Q: The target is a UbiD family decarboxylase from Alphaproteobacteria, possibly just one domain of it: MPPEACSYRIAVLSIAKRYAGQARRVMLGLWSLLPQFTYTKLLIVVDEDINVRSWDDVMWAVATRSDPSRDLVAINDTPIDYLDFASPKSGLGGKLGIDATTKIAPEVDREWGQVLAMDPAVAARVDEIWGRLGLDVNHLKGTA
The starting design is a 78-residue minibinder: GDPFKLPASLVKGDIMYVHIRPNKKDPNITDFLFILDVKDKKAMEEVVKEMRKHDPKDSKITSKFKGGEAFILVEMPN

In silico complex, binder last:
Amino acid sequence: MPPEACSYRIAVLSIAKRYAGQARRVMLGLWSLLPQFTYTKLLIVVDEDINVRSWDDVMWAVATRSDPSRDLVAINDTPIDYLDFASPKSGLGGKLGIDATTKIAPEVDREWGQVLAMDPAVAARVDEIWGRLGLDVNHLKGTA
Amino acid sequence: GDPFKLPASLVKGDIMYVHIRPNKKDPNITDFLFILDVKDKKAMEEVVKEMRKHDPKDSKITSKFKGGEAFILVEMPN
């Protein structure tokens, strides 16, 4: 089914968060429809101001923008790489999604505190990466 | 087993980094920029080859290798 290039066990996803429920919609869509994500047992979704290549920055988003009682998607008995020996059965295991994006009503029913964006230099570095690749930065920026 | 699994010699980790954005020129397309650690440009080319076999129809794939990283842009129809 999925190609070996699609066997990554963890994915960090950056989206342009615009509406309530968007991170969950993205997780479910990717797991269900895209072969690149078939064996990905952990998805972490962050805003566009988070440097996805920095584990410290990703964990900062998890620590400050997610709550386990609201922001987890856990699904049992899903396809998992048979060589993923942490799985409870050959070829079957759980998937976990963490929504570490900014929360937008009605995802939260209290004021979303004064959350400082990640360092603006971090956001500028993401745009710089696109520019260094010769890609149209405006083409790749925006709302998912 | 899974006959489509890439050999460990082609990839350098189990983590995929993805930026997901709407396409500026066509609102019916979503851009996925995959950033992967790969051993060399040949390994990136094999990843791209596998993506072309299995990605959604009408997807357009552009890739660039730089500094041990594969940057693979997939423009997927919604």
How does it sit?

A: All structures and binding effects here come from computation, not measurement. The binder's first strand and the residue preceding it pair, backbone to backbone, with the target from Arg9 to Ser14. Binder side chains cover the target's Tyr8, Phe37, Val52 and Trp130, while the binder's Asp37 and Glu69 form salt bridges with the target's Arg53.

Q: The binder's Arg21, on that strand, hydrogen-bonds to the target's Ser14, backbone included. Does histidine in place of Arg21 make a stronger partner?

A: No, a weaker one is predicted. Histidine rests against the target's Trp130, probably too short to keep those bonds.

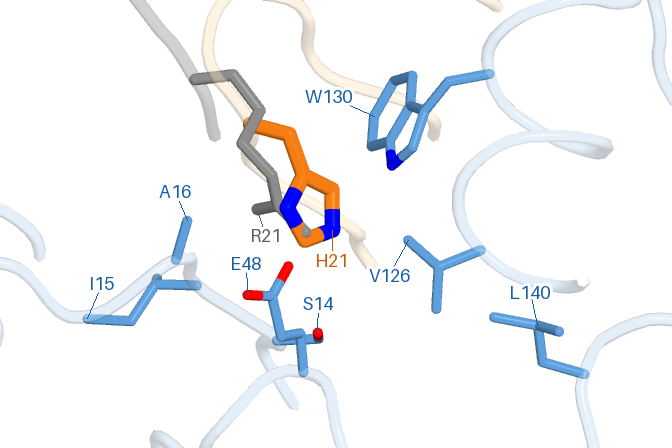
Histidine in place of Arg21 near the target's Ser14 and Trp130, with the old side chain gray, the new orange and target residues blue. In every panel, a dashed line is a polar contact in that particular model; some don't hold up in repeat predictions, and the text doesn't count them.

Q: The binder's helical Met51 only grazes the target's Gln36. Is tyrosine in place of Met51 predicted to bind better?

A: Yes, predicted better, and it becomes the best design so far. Tyrosine packs against Gln36, as the binder's Met16 now does too. The broad ring likely fills space that methionine leaves open.

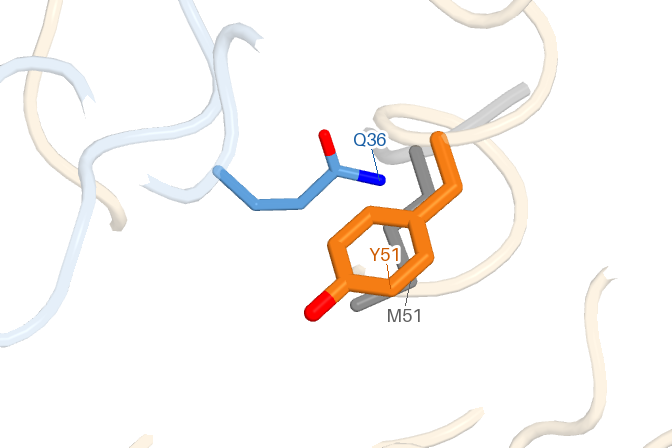
Tyrosine in place of Met51, with the target's Gln36.

Q: Phe71, on the binder's fourth strand, leans on the target's Leu133. Say what alanine in place of Phe71 does to the interaction.

A: Nothing notable is predicted, so Phe71 stays. The contact disappears and the binder shifts, suggesting the ring is dispensable.

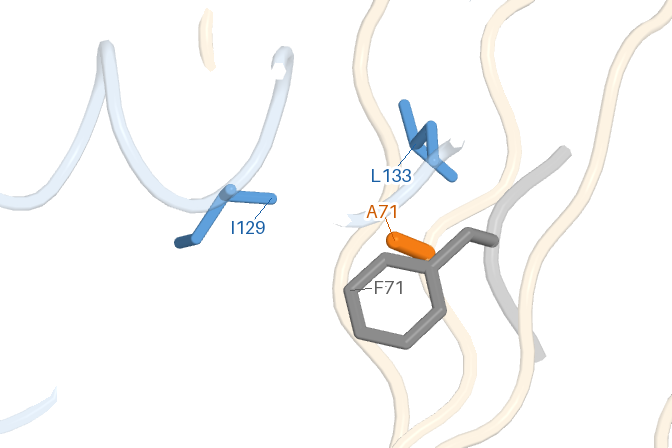
Alanine in place of Phe71, with the target's Ile129 and Leu133.

Q: The binder's helical Glu50 brushes the target's Ala5. Does glutamine in place of Glu50 give a stronger partner?

A: No, an equivalent one in the model, and it is set aside. Glutamine makes no lasting contact, so this peripheral charge seems unimportant.

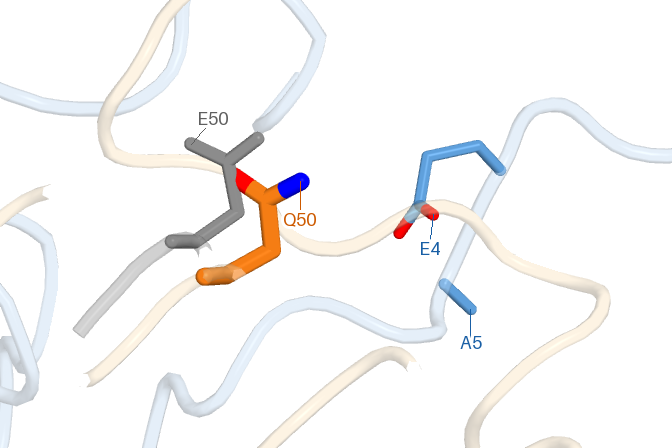
Glutamine in place of Glu50, with the target's Glu4 and Ala5.

Q: Next come glutamine in place of Lys5, leucine in place of His19, tryptophan in place of Asn23 and serine in place of Asp55. The originals respectively salt-bridge the target's Asp81, hydrogen-bond its Ser14, graze its His139 and hydrogen-bond its Gln36. Is this design predicted to bind better?

A: No, predicted comparable, and none is kept. Those polar bonds go, while leucine meets the target's Val52 and Trp130, and tryptophan its His139. New packing may offset the losses.

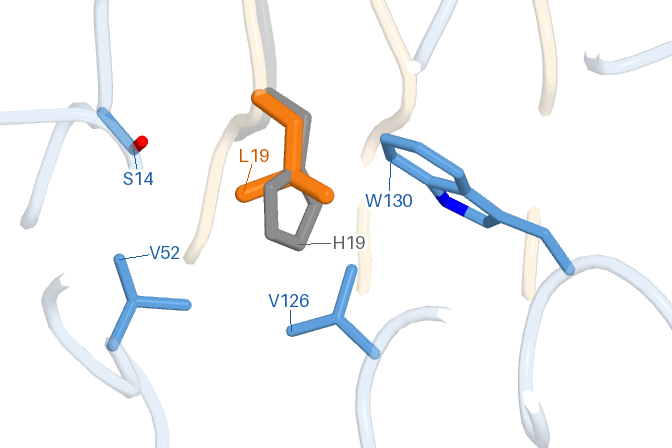
Leucine in place of His19, with the target's Ser14, Val52 and Trp130.

Q: The binder's loop residue Phe4 touches the target's Tyr39. What does tyrosine in place of Phe4 do?

A: The predicted interaction holds, and Phe4 stays. Tyrosine finds no steady contact, so touching Tyr39 apparently adds little.

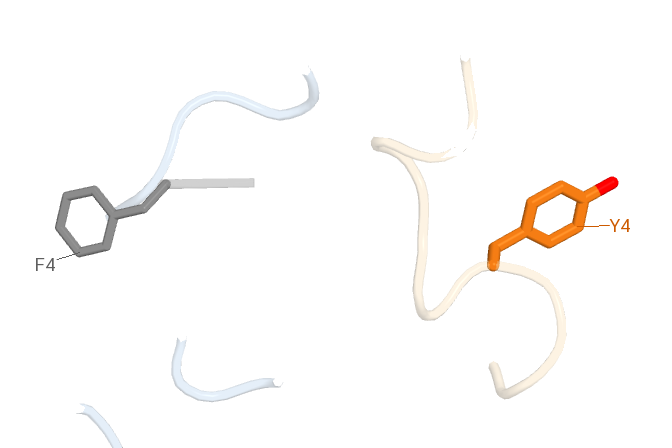
Tyrosine in place of Phe4, with the old binder overlaid on the new pose.

Q: The binder's Asp14 pairs with the target's Arg9 and Ile10, its Ile15 touches that Ile10, its Tyr17 covers the target's Val12, Val52 and Arg53, and its Asp37 salt-bridges that arginine. Do asparagine in place of Asp14, threonine in place of Ile15, tryptophan in place of Tyr17 and proline in place of Asp37 make a stronger partner?

A: Yes, a stronger one is predicted, and all four carry forward. The binder shifts and the strand pairing extends to the target's Ala16. Tryptophan adds a hydrogen bond to Val52's backbone, and proline trades the salt bridge for packing and a backbone hydrogen bond with the target's Tyr8. This design alone cannot apportion the credit.

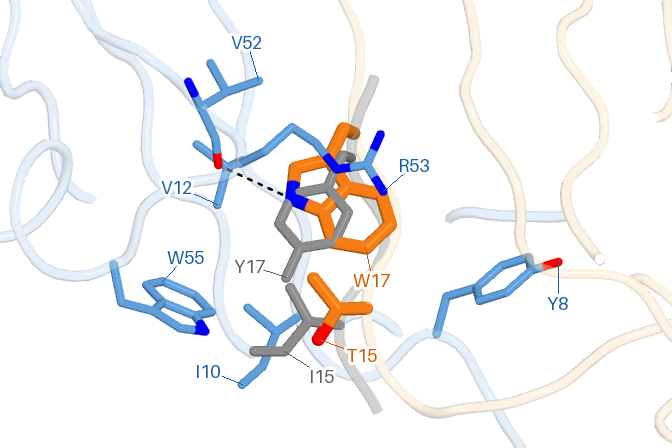
Tryptophan in place of Tyr17 and threonine in place of Ile15, with the target's Ile10, Val12, Val52 and Arg53.

Q: The binder's Asn14, just before the first strand, makes backbone bonds with the target's Arg9 and Ile10. Is aspartate in place of Asn14 predicted to bind better?

A: No, predicted worse, although it keeps those bonds and gains a salt bridge with Arg9. The binder shifts and its N-terminal loop loses contacts, which may outweigh the new charge pair.

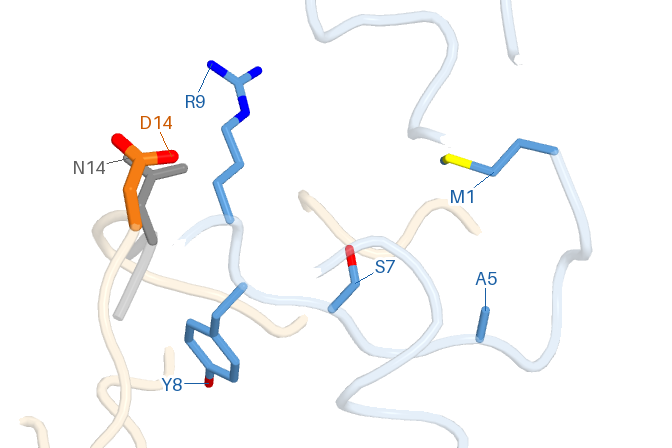
Aspartate in place of Asn14, with the target's Tyr8 and Arg9.

Q: Lys66, on the binder's third strand, rests on the target's Leu133. Say what arginine in place of Lys66 does.

A: Nothing notable in the prediction, so lysine stays. Arginine loses the contact, which is probably marginal.

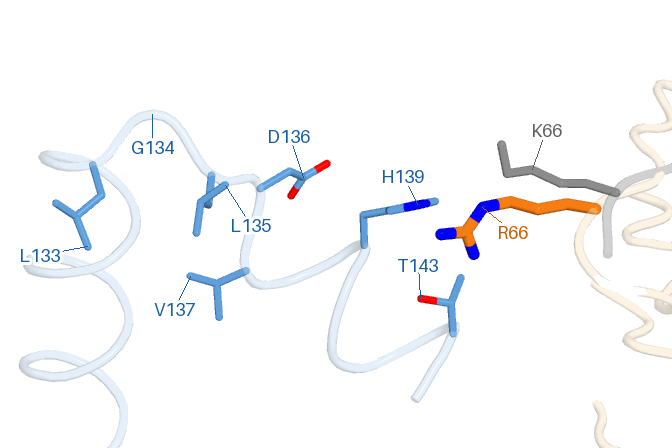
Arginine in place of Lys66, with the target's Leu133 and Asp136.

Q: Glu69, on the binder's fourth strand, salt-bridges the target's Arg53. Does tryptophan in place of Glu69 give a stronger partner?

A: No, a far weaker one is predicted. Tryptophan finds no stable contact and the binder moves. With Asp37 already replaced, Arg53 probably loses its remaining acidic partner on the binder.

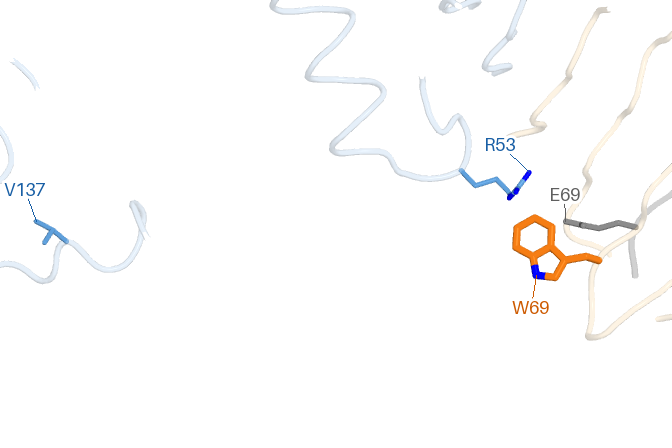
Tryptophan in place of Glu69, with the target's Arg53.

Q: Ser63, on the binder's third strand, has no steady target contact. Is phenylalanine in place of Ser63 predicted to bind better?

A: No, predicted comparable, and serine stays. The ring also fails to engage the target, so the extra bulk seems to offer nothing.

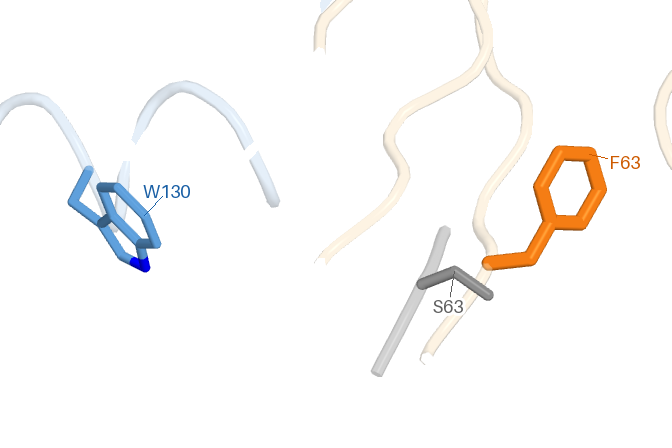
Phenylalanine in place of Ser63, with the target's Trp130.

Q: Take phenylalanine in place of Lys5, tryptophan in place of Met16, threonine in place of Val38 and tryptophan in place of Ser63. Lys5 touches the target's Thr38 and Tyr39, Met16 nestles among its Tyr8, Ala11, Gln36 and Phe37, Val38 skims its Tyr8, and Ser63 is free. What happens to the interaction?

A: It is predicted to loosen greatly. The binder shifts and position 5 loses its contacts. Trp16 keeps methionine's neighbors but may crowd them, though no single mutation can be blamed.

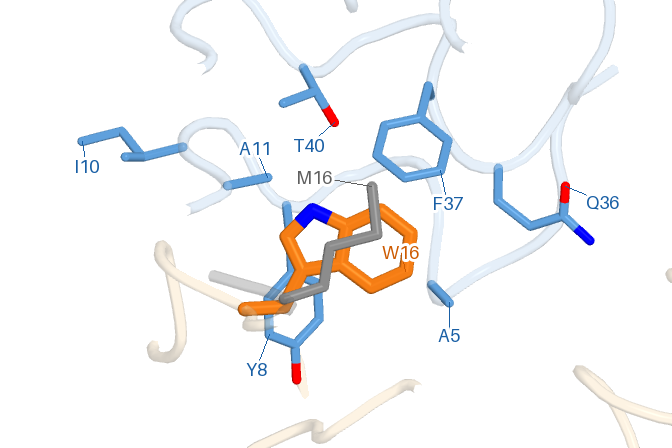
Tryptophan in place of Met16, with the target's Tyr8, Ala11, Gln36 and Phe37.

Q: The binder's loop residue Val11 lies against the target's Cys6 and Tyr8. Does leucine in place of Val11 make a stronger partner?

A: Yes, a stronger one is predicted, and this is now the best design so far. Leucine touches the same residues, perhaps more snugly given its longer reach. The binder's Phe4 and Phe34 also settle against the target's Gln36.

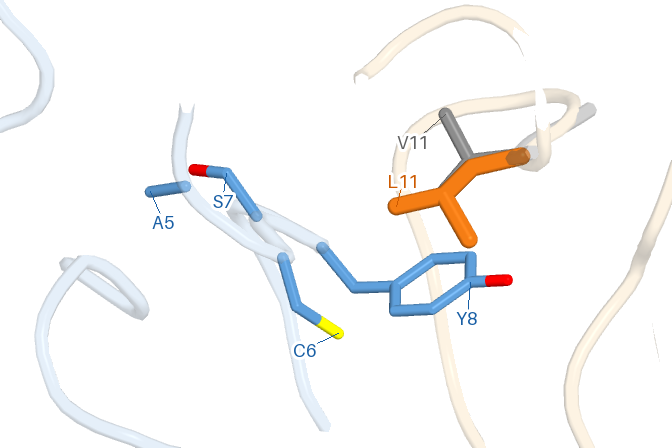
Leucine in place of Val11 near the target's Cys6 and Tyr8, with the old binder overlaid on the new pose.

Q: The binder's Trp17 covers the target's Val12, Val52 and Arg53 and hydrogen-bonds to Val52's backbone. Is tyrosine in place of Trp17 predicted to bind better?

A: No, predicted comparable, so tryptophan stays. Tyrosine keeps the packing without the hydrogen bond, suggesting that aromatic cover matters more.

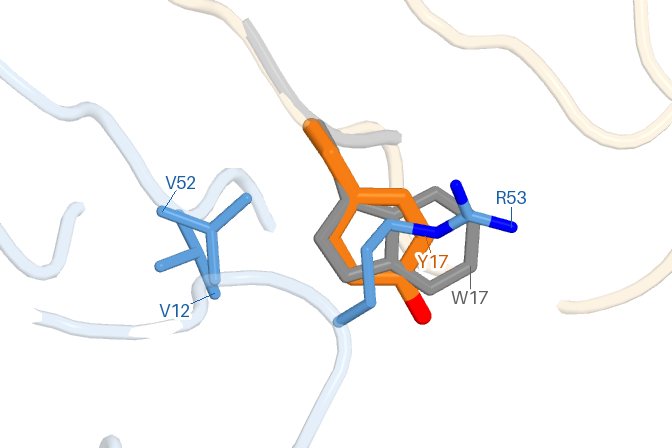
Tyrosine in place of Trp17, with the target's Val12, Val52 and Arg53.

Q: Now take alanine in place of Leu11, glutamate in place of Arg21, leucine in place of Pro37 and methionine in place of Phe71. Leu11 and Pro37 touch the target's Tyr8, Arg21 bonds to its Ser14 and now its Glu48, and Phe71 meets its Leu133. Say what these do.

A: They greatly loosen the predicted interaction. The binder shifts, packing on Tyr8 thins, and positions 21 and 71 disengage. Glutamate may be repelled by Glu48, but the mutations' effects cannot be separated.

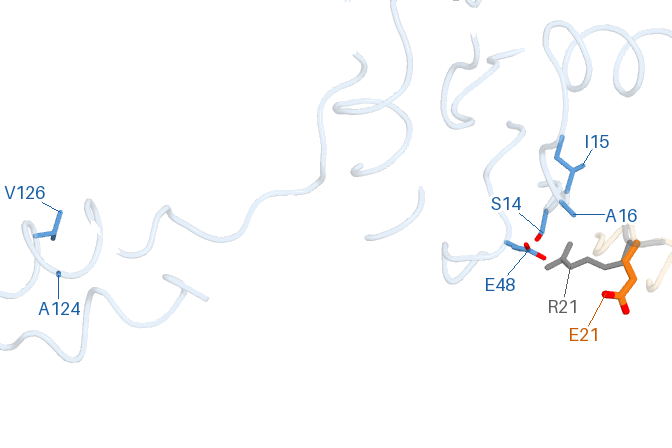
Glutamate in place of Arg21, with the target's Ser14 and Glu48.

Q: The binder's loop residue Lys24 has no lasting target contact. Does arginine in place of Lys24 give a stronger partner?

A: No, an equivalent one is predicted, and lysine stays. Arginine keeps the charge and likewise makes no steady contact.

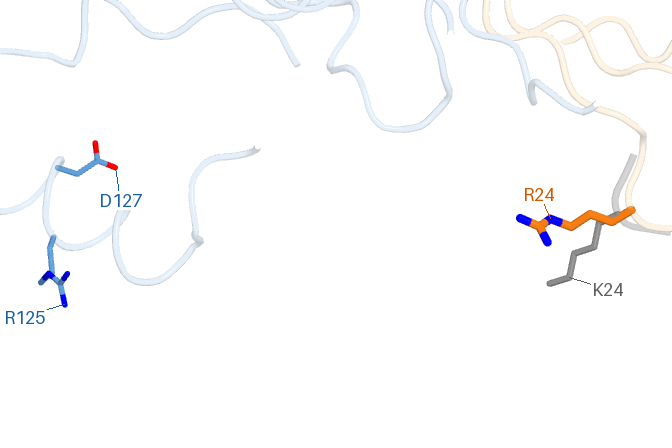
Arginine in place of Lys24, with the target's Arg125 and Asp127.

Q: Consider phenylalanine in place of Trp17, arginine in place of His19, phenylalanine in place of Arg21 and lysine in place of Arg52. Trp17 bonds to the target's Val52, His19 and Arg21 to its Ser14, and Arg52 is free. Is this design predicted to bind better?

A: No, predicted worse. Phe17 still packs, but those hydrogen bonds and the salt bridge to the target's Glu48 vanish, and the binder shifts. The combined polar losses are the likely cause.

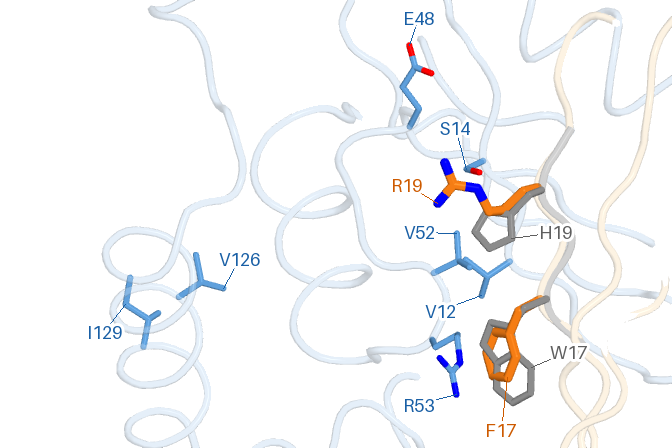
Phenylalanine in place of Trp17 and arginine in place of His19, with the target's Ser14, Glu48 and Val52.

Q: Which design is best overall?

A: The one carrying Leu11, Asn14, Thr15, Trp17, Pro37 and Tyr51, predicted to bind far better than the start: GDPFKLPASLLKGNTMWVHIRPNKKDPNITDFLFILPVKDKKAMEEVVKEYRKHDPKDSKITSKFKGGEAFILVEMPN

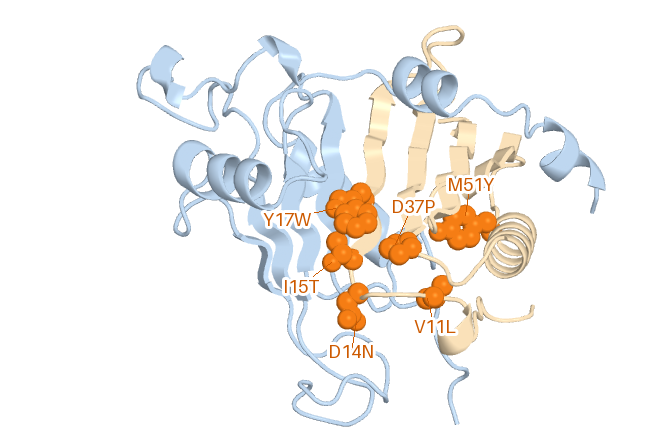
The final complex, with the target pale blue, the binder pale orange and changed side chains as orange spheres.

Q: What does this target want from a binder?

A: The predictions favor a strand paired along the target's Arg9 to Ser14, with two charged anchors: binder Arg21 for the target's Ser14 and Glu48, and binder Glu69 for its Arg53. They also favor close packing, with Leu11 against the target's Cys6 and Tyr8, tryptophan or tyrosine at 17 over its Val12 and Val52, and Tyr51 against its Gln36. Neutral asparagine is preferred at 14. Met16 and Pro37 also pack on the target's Tyr8, though neither is tested alone.

The predictions argue against replacing either anchor, restoring aspartate at 14 and, less certainly, adding bulk at 16. The single mutations at binder positions 4, 24, 50, 63, 66 and 71 make little predicted difference.